Designing a minibinder for a DUF3303 protein

The binder covers a surface of the DUF3303 domain-containing protein from Rhodospirillales that runs from a pair of helical aspartates, across a glycine and a short polar stretch, to a hydrophobic patch. All structures and outcomes described here are computed, and none is an experimental measurement.

Target sequence: MKNYIATHSFFSEKLKADCFEAIGSMSEGEIASSMTGERAICQMTWHDGGIGMEMVCWWKAESPDAIIDQLGDMNSFFTTESKELDQTIDFNAMRG

Starting binder, 64 residues: SEAEVEEWRRRWREALARRQEAYREVERRGSATEEDERRIARLLEVAKRLHRRYKELEAELARQ

Structure prediction before any mutation:
């Protein structure tokens, strides 16, 4: 699997609100399961609490296509553009 | 079959892309008509049906 930074851009304010409401109605286990597949596994999501129109995710995935597949119904709320990043600097590992 | 699963996945992804393009067209014009809203809603319903079918067939294949 490769590392991707995916940017999710919401289609509208209404769909953004709907997305956060849908996520808020799910248990932590349901959220994690929906973001975990054989071809794509979300590691982290960063957002600003709904102020802006974007969320940023770190994925380990086979391809950008695999990320879209894993997102499933979430694709109704936003578009996703992914960039592969093949180098990593882990400052926490360096700090020991 | 794997070919059947892939065909339904392709149809699902095409419905998603058509809906996304409909949003881009609305953005370019700066407004949405009632026809635009109906088309976007219909494409979502189609995409949901296709995704459900794709996942059902995928699960059937995994059991074989």
């Amino acid at each position: 699997m490769k590392n991707y930074i995916a940017t999710h851009s919401f289609f509208s304010e209404k769909l953004k609100a709907d997305c956060f409401e849908a996520i808020g109605s799910m248990s932590e286990g349901e959220i994690a399961s929906s973001m975990t597949g054989e071809r794509a596994i979300c590691q982290m999501t960063w957002h600003d609490g709904g102020i802006g129109m974007e969320m940023v995710c770190w994925w380990k995935a086979e391809s950008p296509d695999a990320i879209i597949d894993q997102l499933g119904d979430m694709n109704s709320f936003f578009t996703t553009e992914s960039k592969e990043l093949d180098q990593t600097i882990d400052f926490n590992a360096m700090r020991g | 079959s794997e070919a059947e699963v892939e065909e339904w996945r392709r149809r699902w992804r095409e419905a998603l892309a058509r809906r996304q393009e409909a949003y881009r067209e609305v953005e370019r014009r700066g407004s949405a008509t009632e026809e635009d809203e109906r088309r976007i809603a219909r494409l979502l319903e189609v995409a949901k049906r296709l995704h459900r079918r794709y996942k059902e067939l995928e699960a059937e294949l995994a059991r074989q």

The binder's first helix makes most of the contacts. Its R9 and R13 form salt bridges with target D65 and D69, and its W12 lies against target D69 and G72. Further along, binder L16 meets target N75, R19 hydrogen-bonds to the backbone of target S76, Q20 rests on target F11 and T79, and Y23 on target F11 and L15. From the second helix, H51 reaches target G72. Substitutions are always in the binder, and each variant is compared with the working design, the best so far.

With R13K/Q20E/Y23L/L44N, predicted binding is greatly reduced. The variant cannot be placed reliably on the target, so its contacts are unknown. Three of the replaced residues served the aspartates or the hydrophobic patch, while L44 only grazed target S76, but the loss cannot be assigned to any one of them.

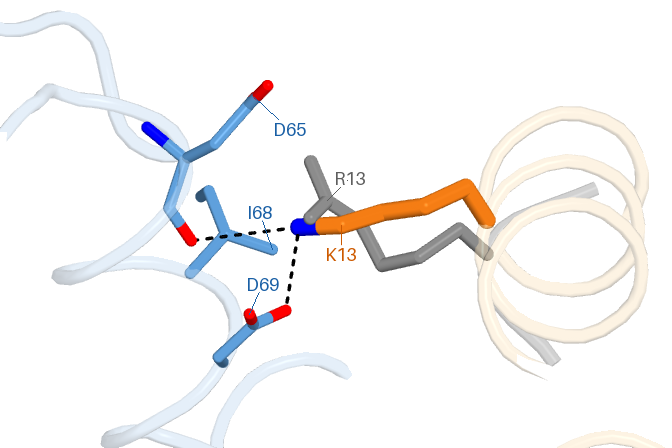
R13K near target D65, I68 and D69, with the old side chain gray, the new one orange and target residues blue. Here and below, any dashes link polar atoms that lie close in one sampled model; only those that persist from model to model count as bonds in the text.

Y23F scores above the starting binder and becomes the working design. The ring lies against target F11 and L15 as before. Only a hydroxyl has gone, which suggests that this polar group was poorly suited to its place beside two nonpolar side chains.

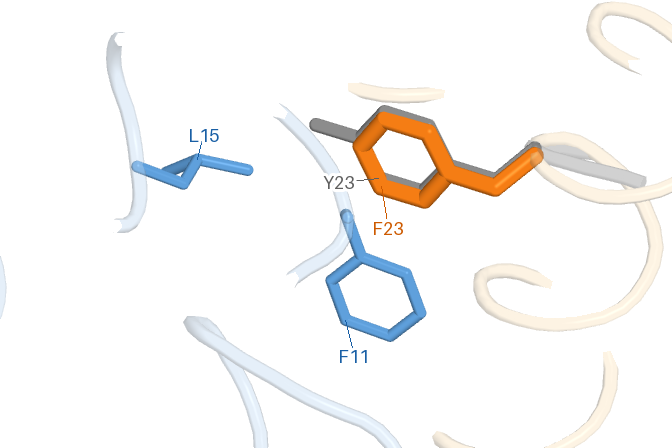
Y23F with target F11 and L15.

Q20L leaves predicted binding essentially unchanged. Leucine keeps the contact with target F11 and loses T79, while binder L44 settles against target S76. A more hydrophobic side chain here brings no net gain, and Q20 stays.

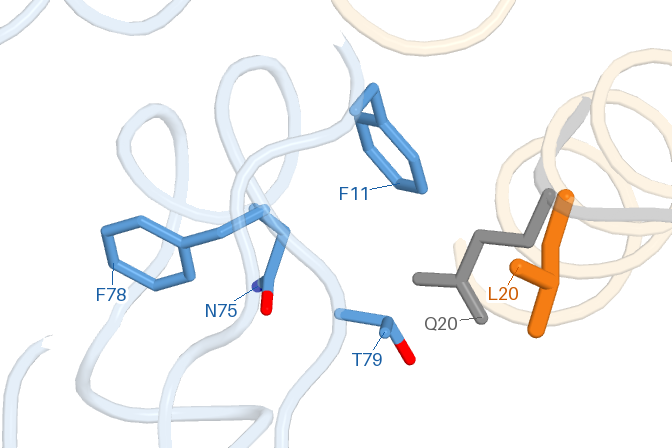
Q20L with target F11, N75, F78 and T79.

For F23L/R24L/E27K/Y54W, predicted binding is greatly improved. L23 holds target F11 and L15 as phenylalanine did, and three positions that had no consistent contact come into play. L24 lies against target F11 and T79, K27 brushes target F10 and F11, and W54 rests on target D69. Wider coverage at both ends of the site probably explains the gain, although the individual shares are unknown. All four substitutions enter the working design.

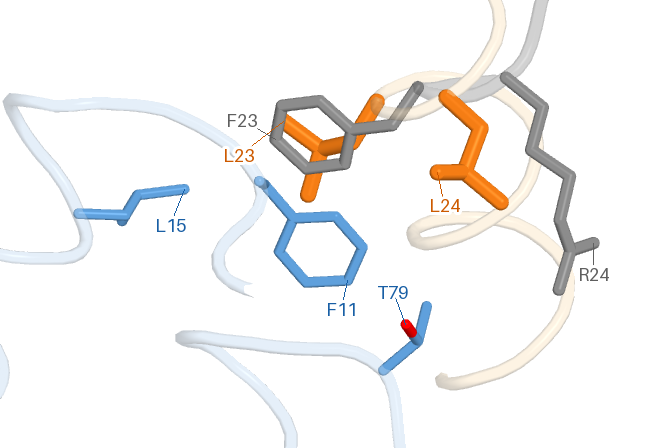
F23L/R24L with target F11, L15 and T79.

Q20H/L24G/K27R/L44I scores far below the working design. H20 and R27 gain hydrogen bonds to the backbone of target N75 and F10, respectively, and R19 shifts its bond from target S76 to N75. I44 loses a faint contact with target S76. G24, having no side chain, gives up target T79 and hardly reaches F11. The new bonds may not repay that lost packing, and glycine also tends to destabilize helices.

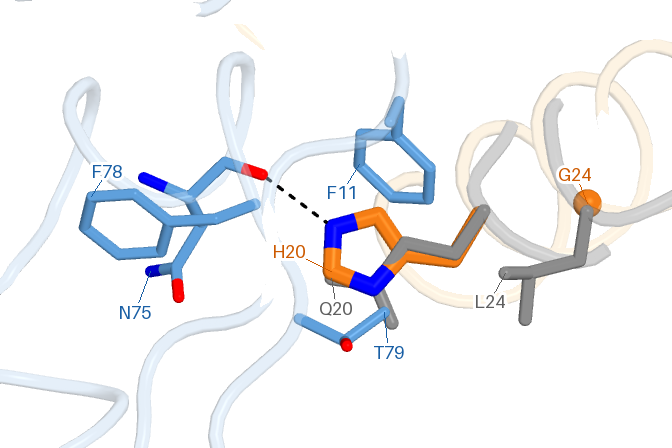
Q20H/L24G with target F11, N75, F78 and T79.

With R19K/L24A, predicted binding is sharply reduced. K19 still touches target S76 but no longer bonds to its backbone, and A24 is too short to cover target F11 and T79. Binder R9 also loses its salt bridge to target D65. Binder Q20 and K27 gain backbone hydrogen bonds, yet these again appear not to compensate.

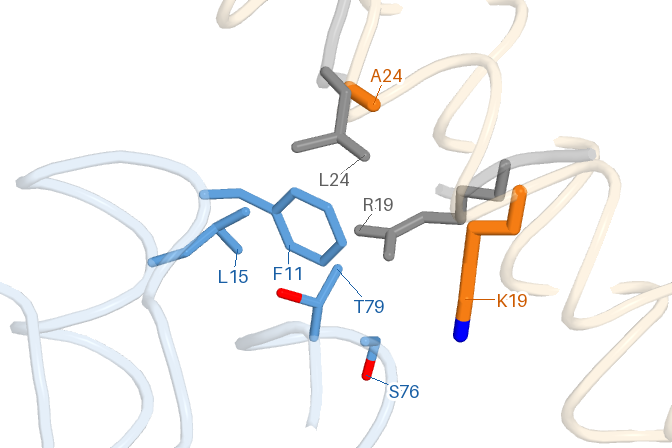
R19K/L24A with target F11, L15, S76 and T79.

L23I/W54Y falls far below the working design. I23 keeps target F11 but misses L15, neighboring L24 comes away from target F11, and Y54 only skims target D69. Isoleucine branches closer to the backbone than leucine, and tyrosine offers less surface than tryptophan, so a poorer fit at either end could be responsible.

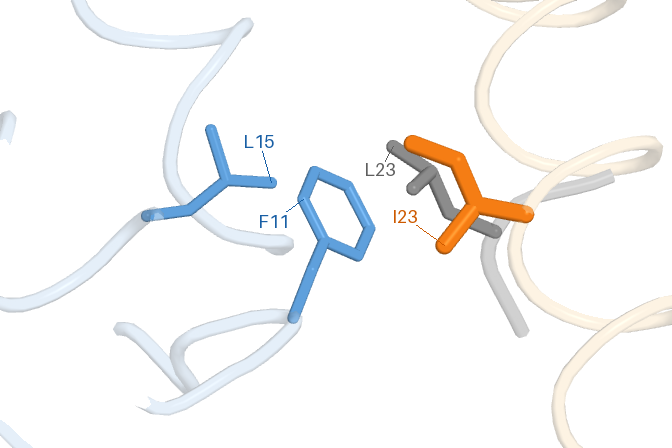
L23I with target F11 and L15.

Predicted binding is about the same with E34G, which is not kept. Neither residue engages the target from this spot in the second helix, consistent with the lack of effect.

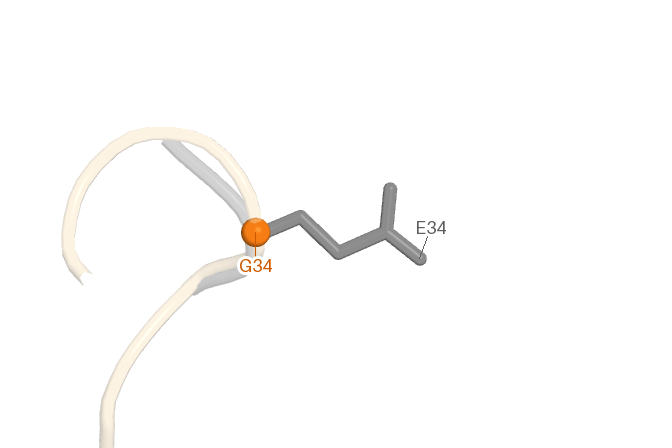
E34G, with no target residue close enough to be drawn.

R19Y/L23R improves predicted binding and becomes the working design. Y19 preserves both the contact with target S76 and the bond to its backbone. R23 spans target F11 and L15, a reminder that arginine has a hydrocarbon stem as well as a charge. Binder Q20 gains a bond to the backbone of target F78, and K27 bonds to the backbone of target F10 while settling against F11. These additions may outweigh the loss of R9's salt bridge to target D65, but the same shifts accompanied R19K/L24A, so they cannot be the whole explanation.

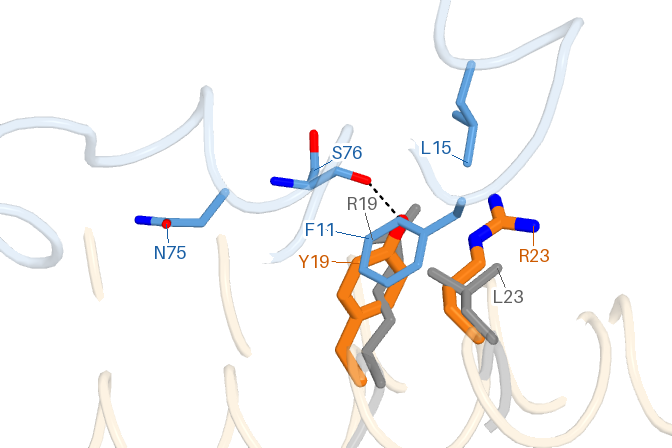
R19Y/L23R with target F11, L15, N75 and S76.

W12Y/R13Y/Q20M/K27F greatly reduces predicted binding. No dependable bound structure emerges to show why. The variant shrinks the ring over target G72, removes a charge facing the aspartates, and replaces both Q20, which bonded to the backbone of target N75 and F78, and K27, which bonded to that of target F10.

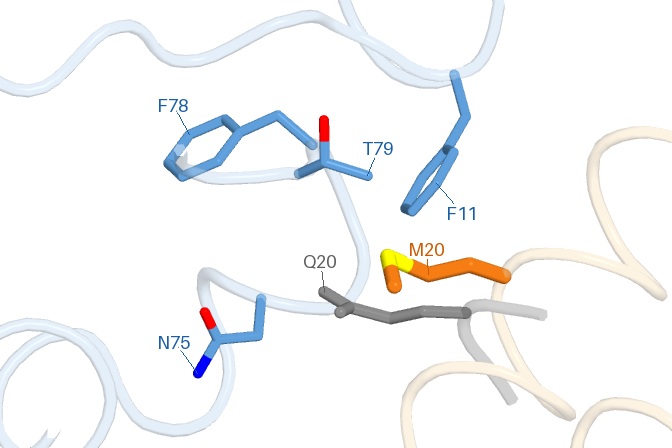
Q20M with target F11, N75, F78 and T79.

R13V/H51S scores below the working design. Short, neutral valine loses the salt bridges to target D65 and D69 and the contact with I68, which binder W12 picks up. S51 leaves target G72 and just reaches D73. Both the lost charge pairing and the lost packing are plausible causes.

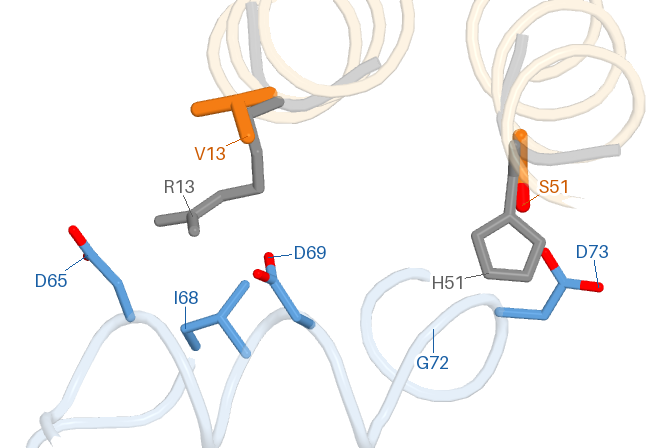
R13V/H51S with target D65, I68, D69, G72 and D73.

Predicted binding is much reduced by R13A/L16Q/Q20E/K27I. A13 no longer engages the target. E20 and I27 still touch target F11, but neither side chain can donate a hydrogen bond to a backbone carbonyl, and their predecessors' bonds disappear. Binder L24 also loses target T79. New bonds from Q16 to the backbone of target N75 and from H51 to target D73 seem too little in exchange.

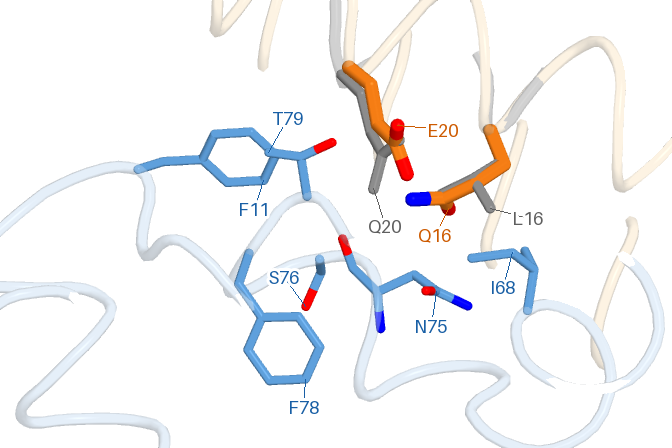
L16Q/Q20E with target F11, I68, N75, S76, F78 and T79.

K27Q scores level with the working design, so K27 stays. Glutamine remains against target F11 but drops the bond to the backbone of F10. This single substitution suggests that neither that bond nor the positive charge contributes much.

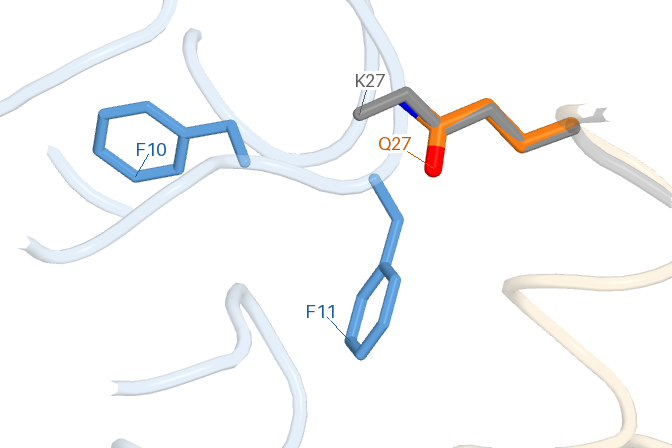
K27Q with target F10 and F11.

R13M/Y19M brings a large reduction in predicted binding. The methionines keep their contacts with target I68 and S76, respectively, but the salt bridges from position 13 and the backbone bond from position 19 are gone. Filling the space without the polar interactions appears insufficient at one or both positions.

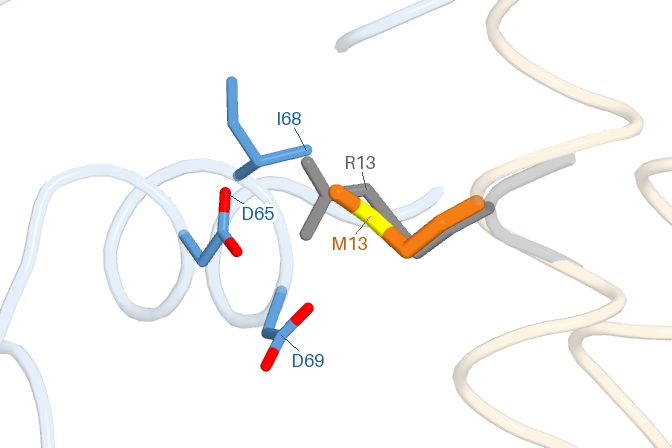
R13M with target D65, I68 and D69.

R13Q/L16H/L24F/K27R scores far below the working design. Its placement on the target is too uncertain for contacts to be read. It removes the charge facing the target's aspartates and puts rings in place of two interface leucines, but these effects cannot be separated.

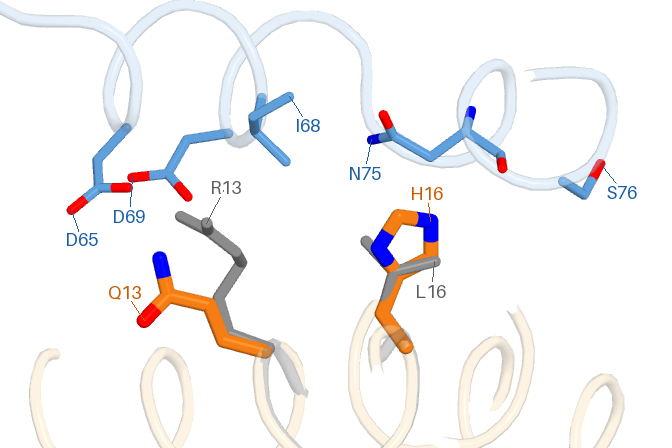
R13Q/L16H, laid onto the earlier design's pose, with target D65, I68, D69, N75 and S76.

With Q20K/R23H, predicted binding is reduced. Both new residues touch target F11, but K20 lacks glutamine's backbone bonds, and the shorter H23 misses target L15, as isoleucine did. Binder K27 also loses its contacts, while Y19 gains target F11. Crowding around this one ring apparently does not replace reaching its neighbors.

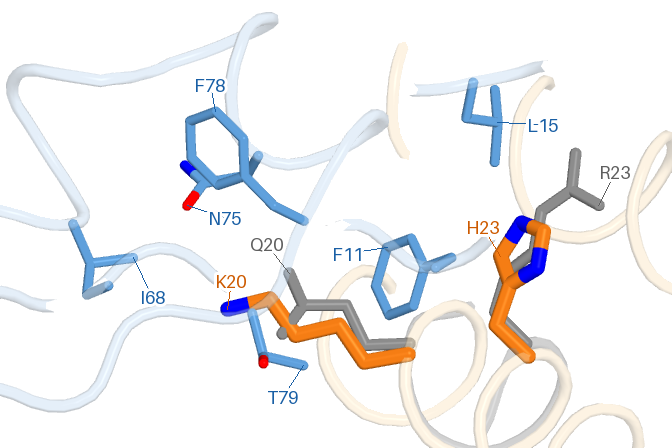
Q20K/R23H with target F11, L15, I68, N75, F78 and T79.

L16H/Q20M lands far below the working design. H16 still meets target N75, and M20 lies against target F11 and T79 without bonding to the backbone of N75 or F78. Those missing bonds may matter, but Q20L was tolerated in an earlier design, so a poor fit of histidine at position 16 is also possible.

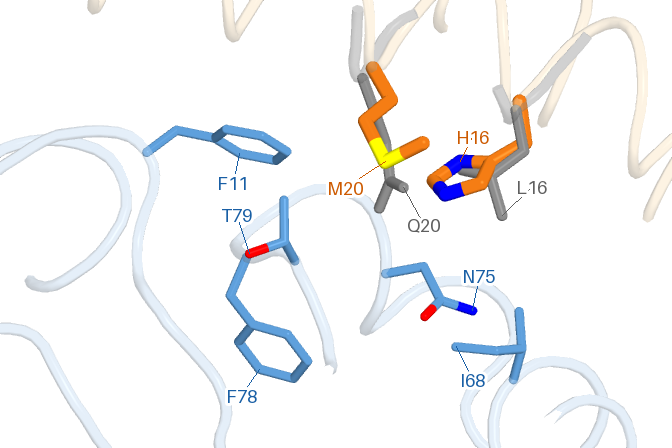
L16H/Q20M with target F11, I68, N75, F78 and T79.

The best design overall carries R19Y/Y23R/R24L/E27K/Y54W relative to the start. Its predicted binding is greatly improved, and its interface is modelled with confidence.

Final binder: SEAEVEEWRRRWREALARYQEARLEVKRRGSATEEDERRIARLLEVAKRLHRRWKELEAELARQ

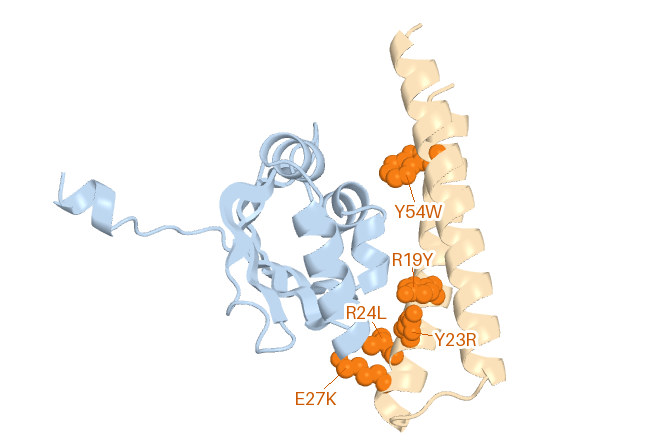
The whole final complex, with the target pale blue, the binder pale orange and side chains that differ from the start as orange spheres.

At the target's acidic end, the predictions favor arginine at binder position 13, paired with target D65 and D69 and supported by R9, with the broad rings of W12 and W54 against target D69 and H51 over target G72. Every variant replacing R13 scores lower, although each also carries other substitutions.

In the middle, the predictions favor leucine at binder position 16 against target N75, and side chains that hydrogen-bond to the target's backbone: tyrosine or arginine at 19 for S76, and glutamine at 20 for N75 and F78. At the hydrophobic end, they favor a residue at 23 that spans target F11 and L15, as arginine, leucine and phenylalanine do, and leucine at 24 over target F11 and T79. Lysine and glutamine serve about equally at 27.

On this evidence, much of it from combined substitutions, the changes to avoid are removing the charge at 13, placing histidine or glutamine at 16, losing the backbone bond at 19, falling short of target L15 at 23, and shrinking the side chain at 24.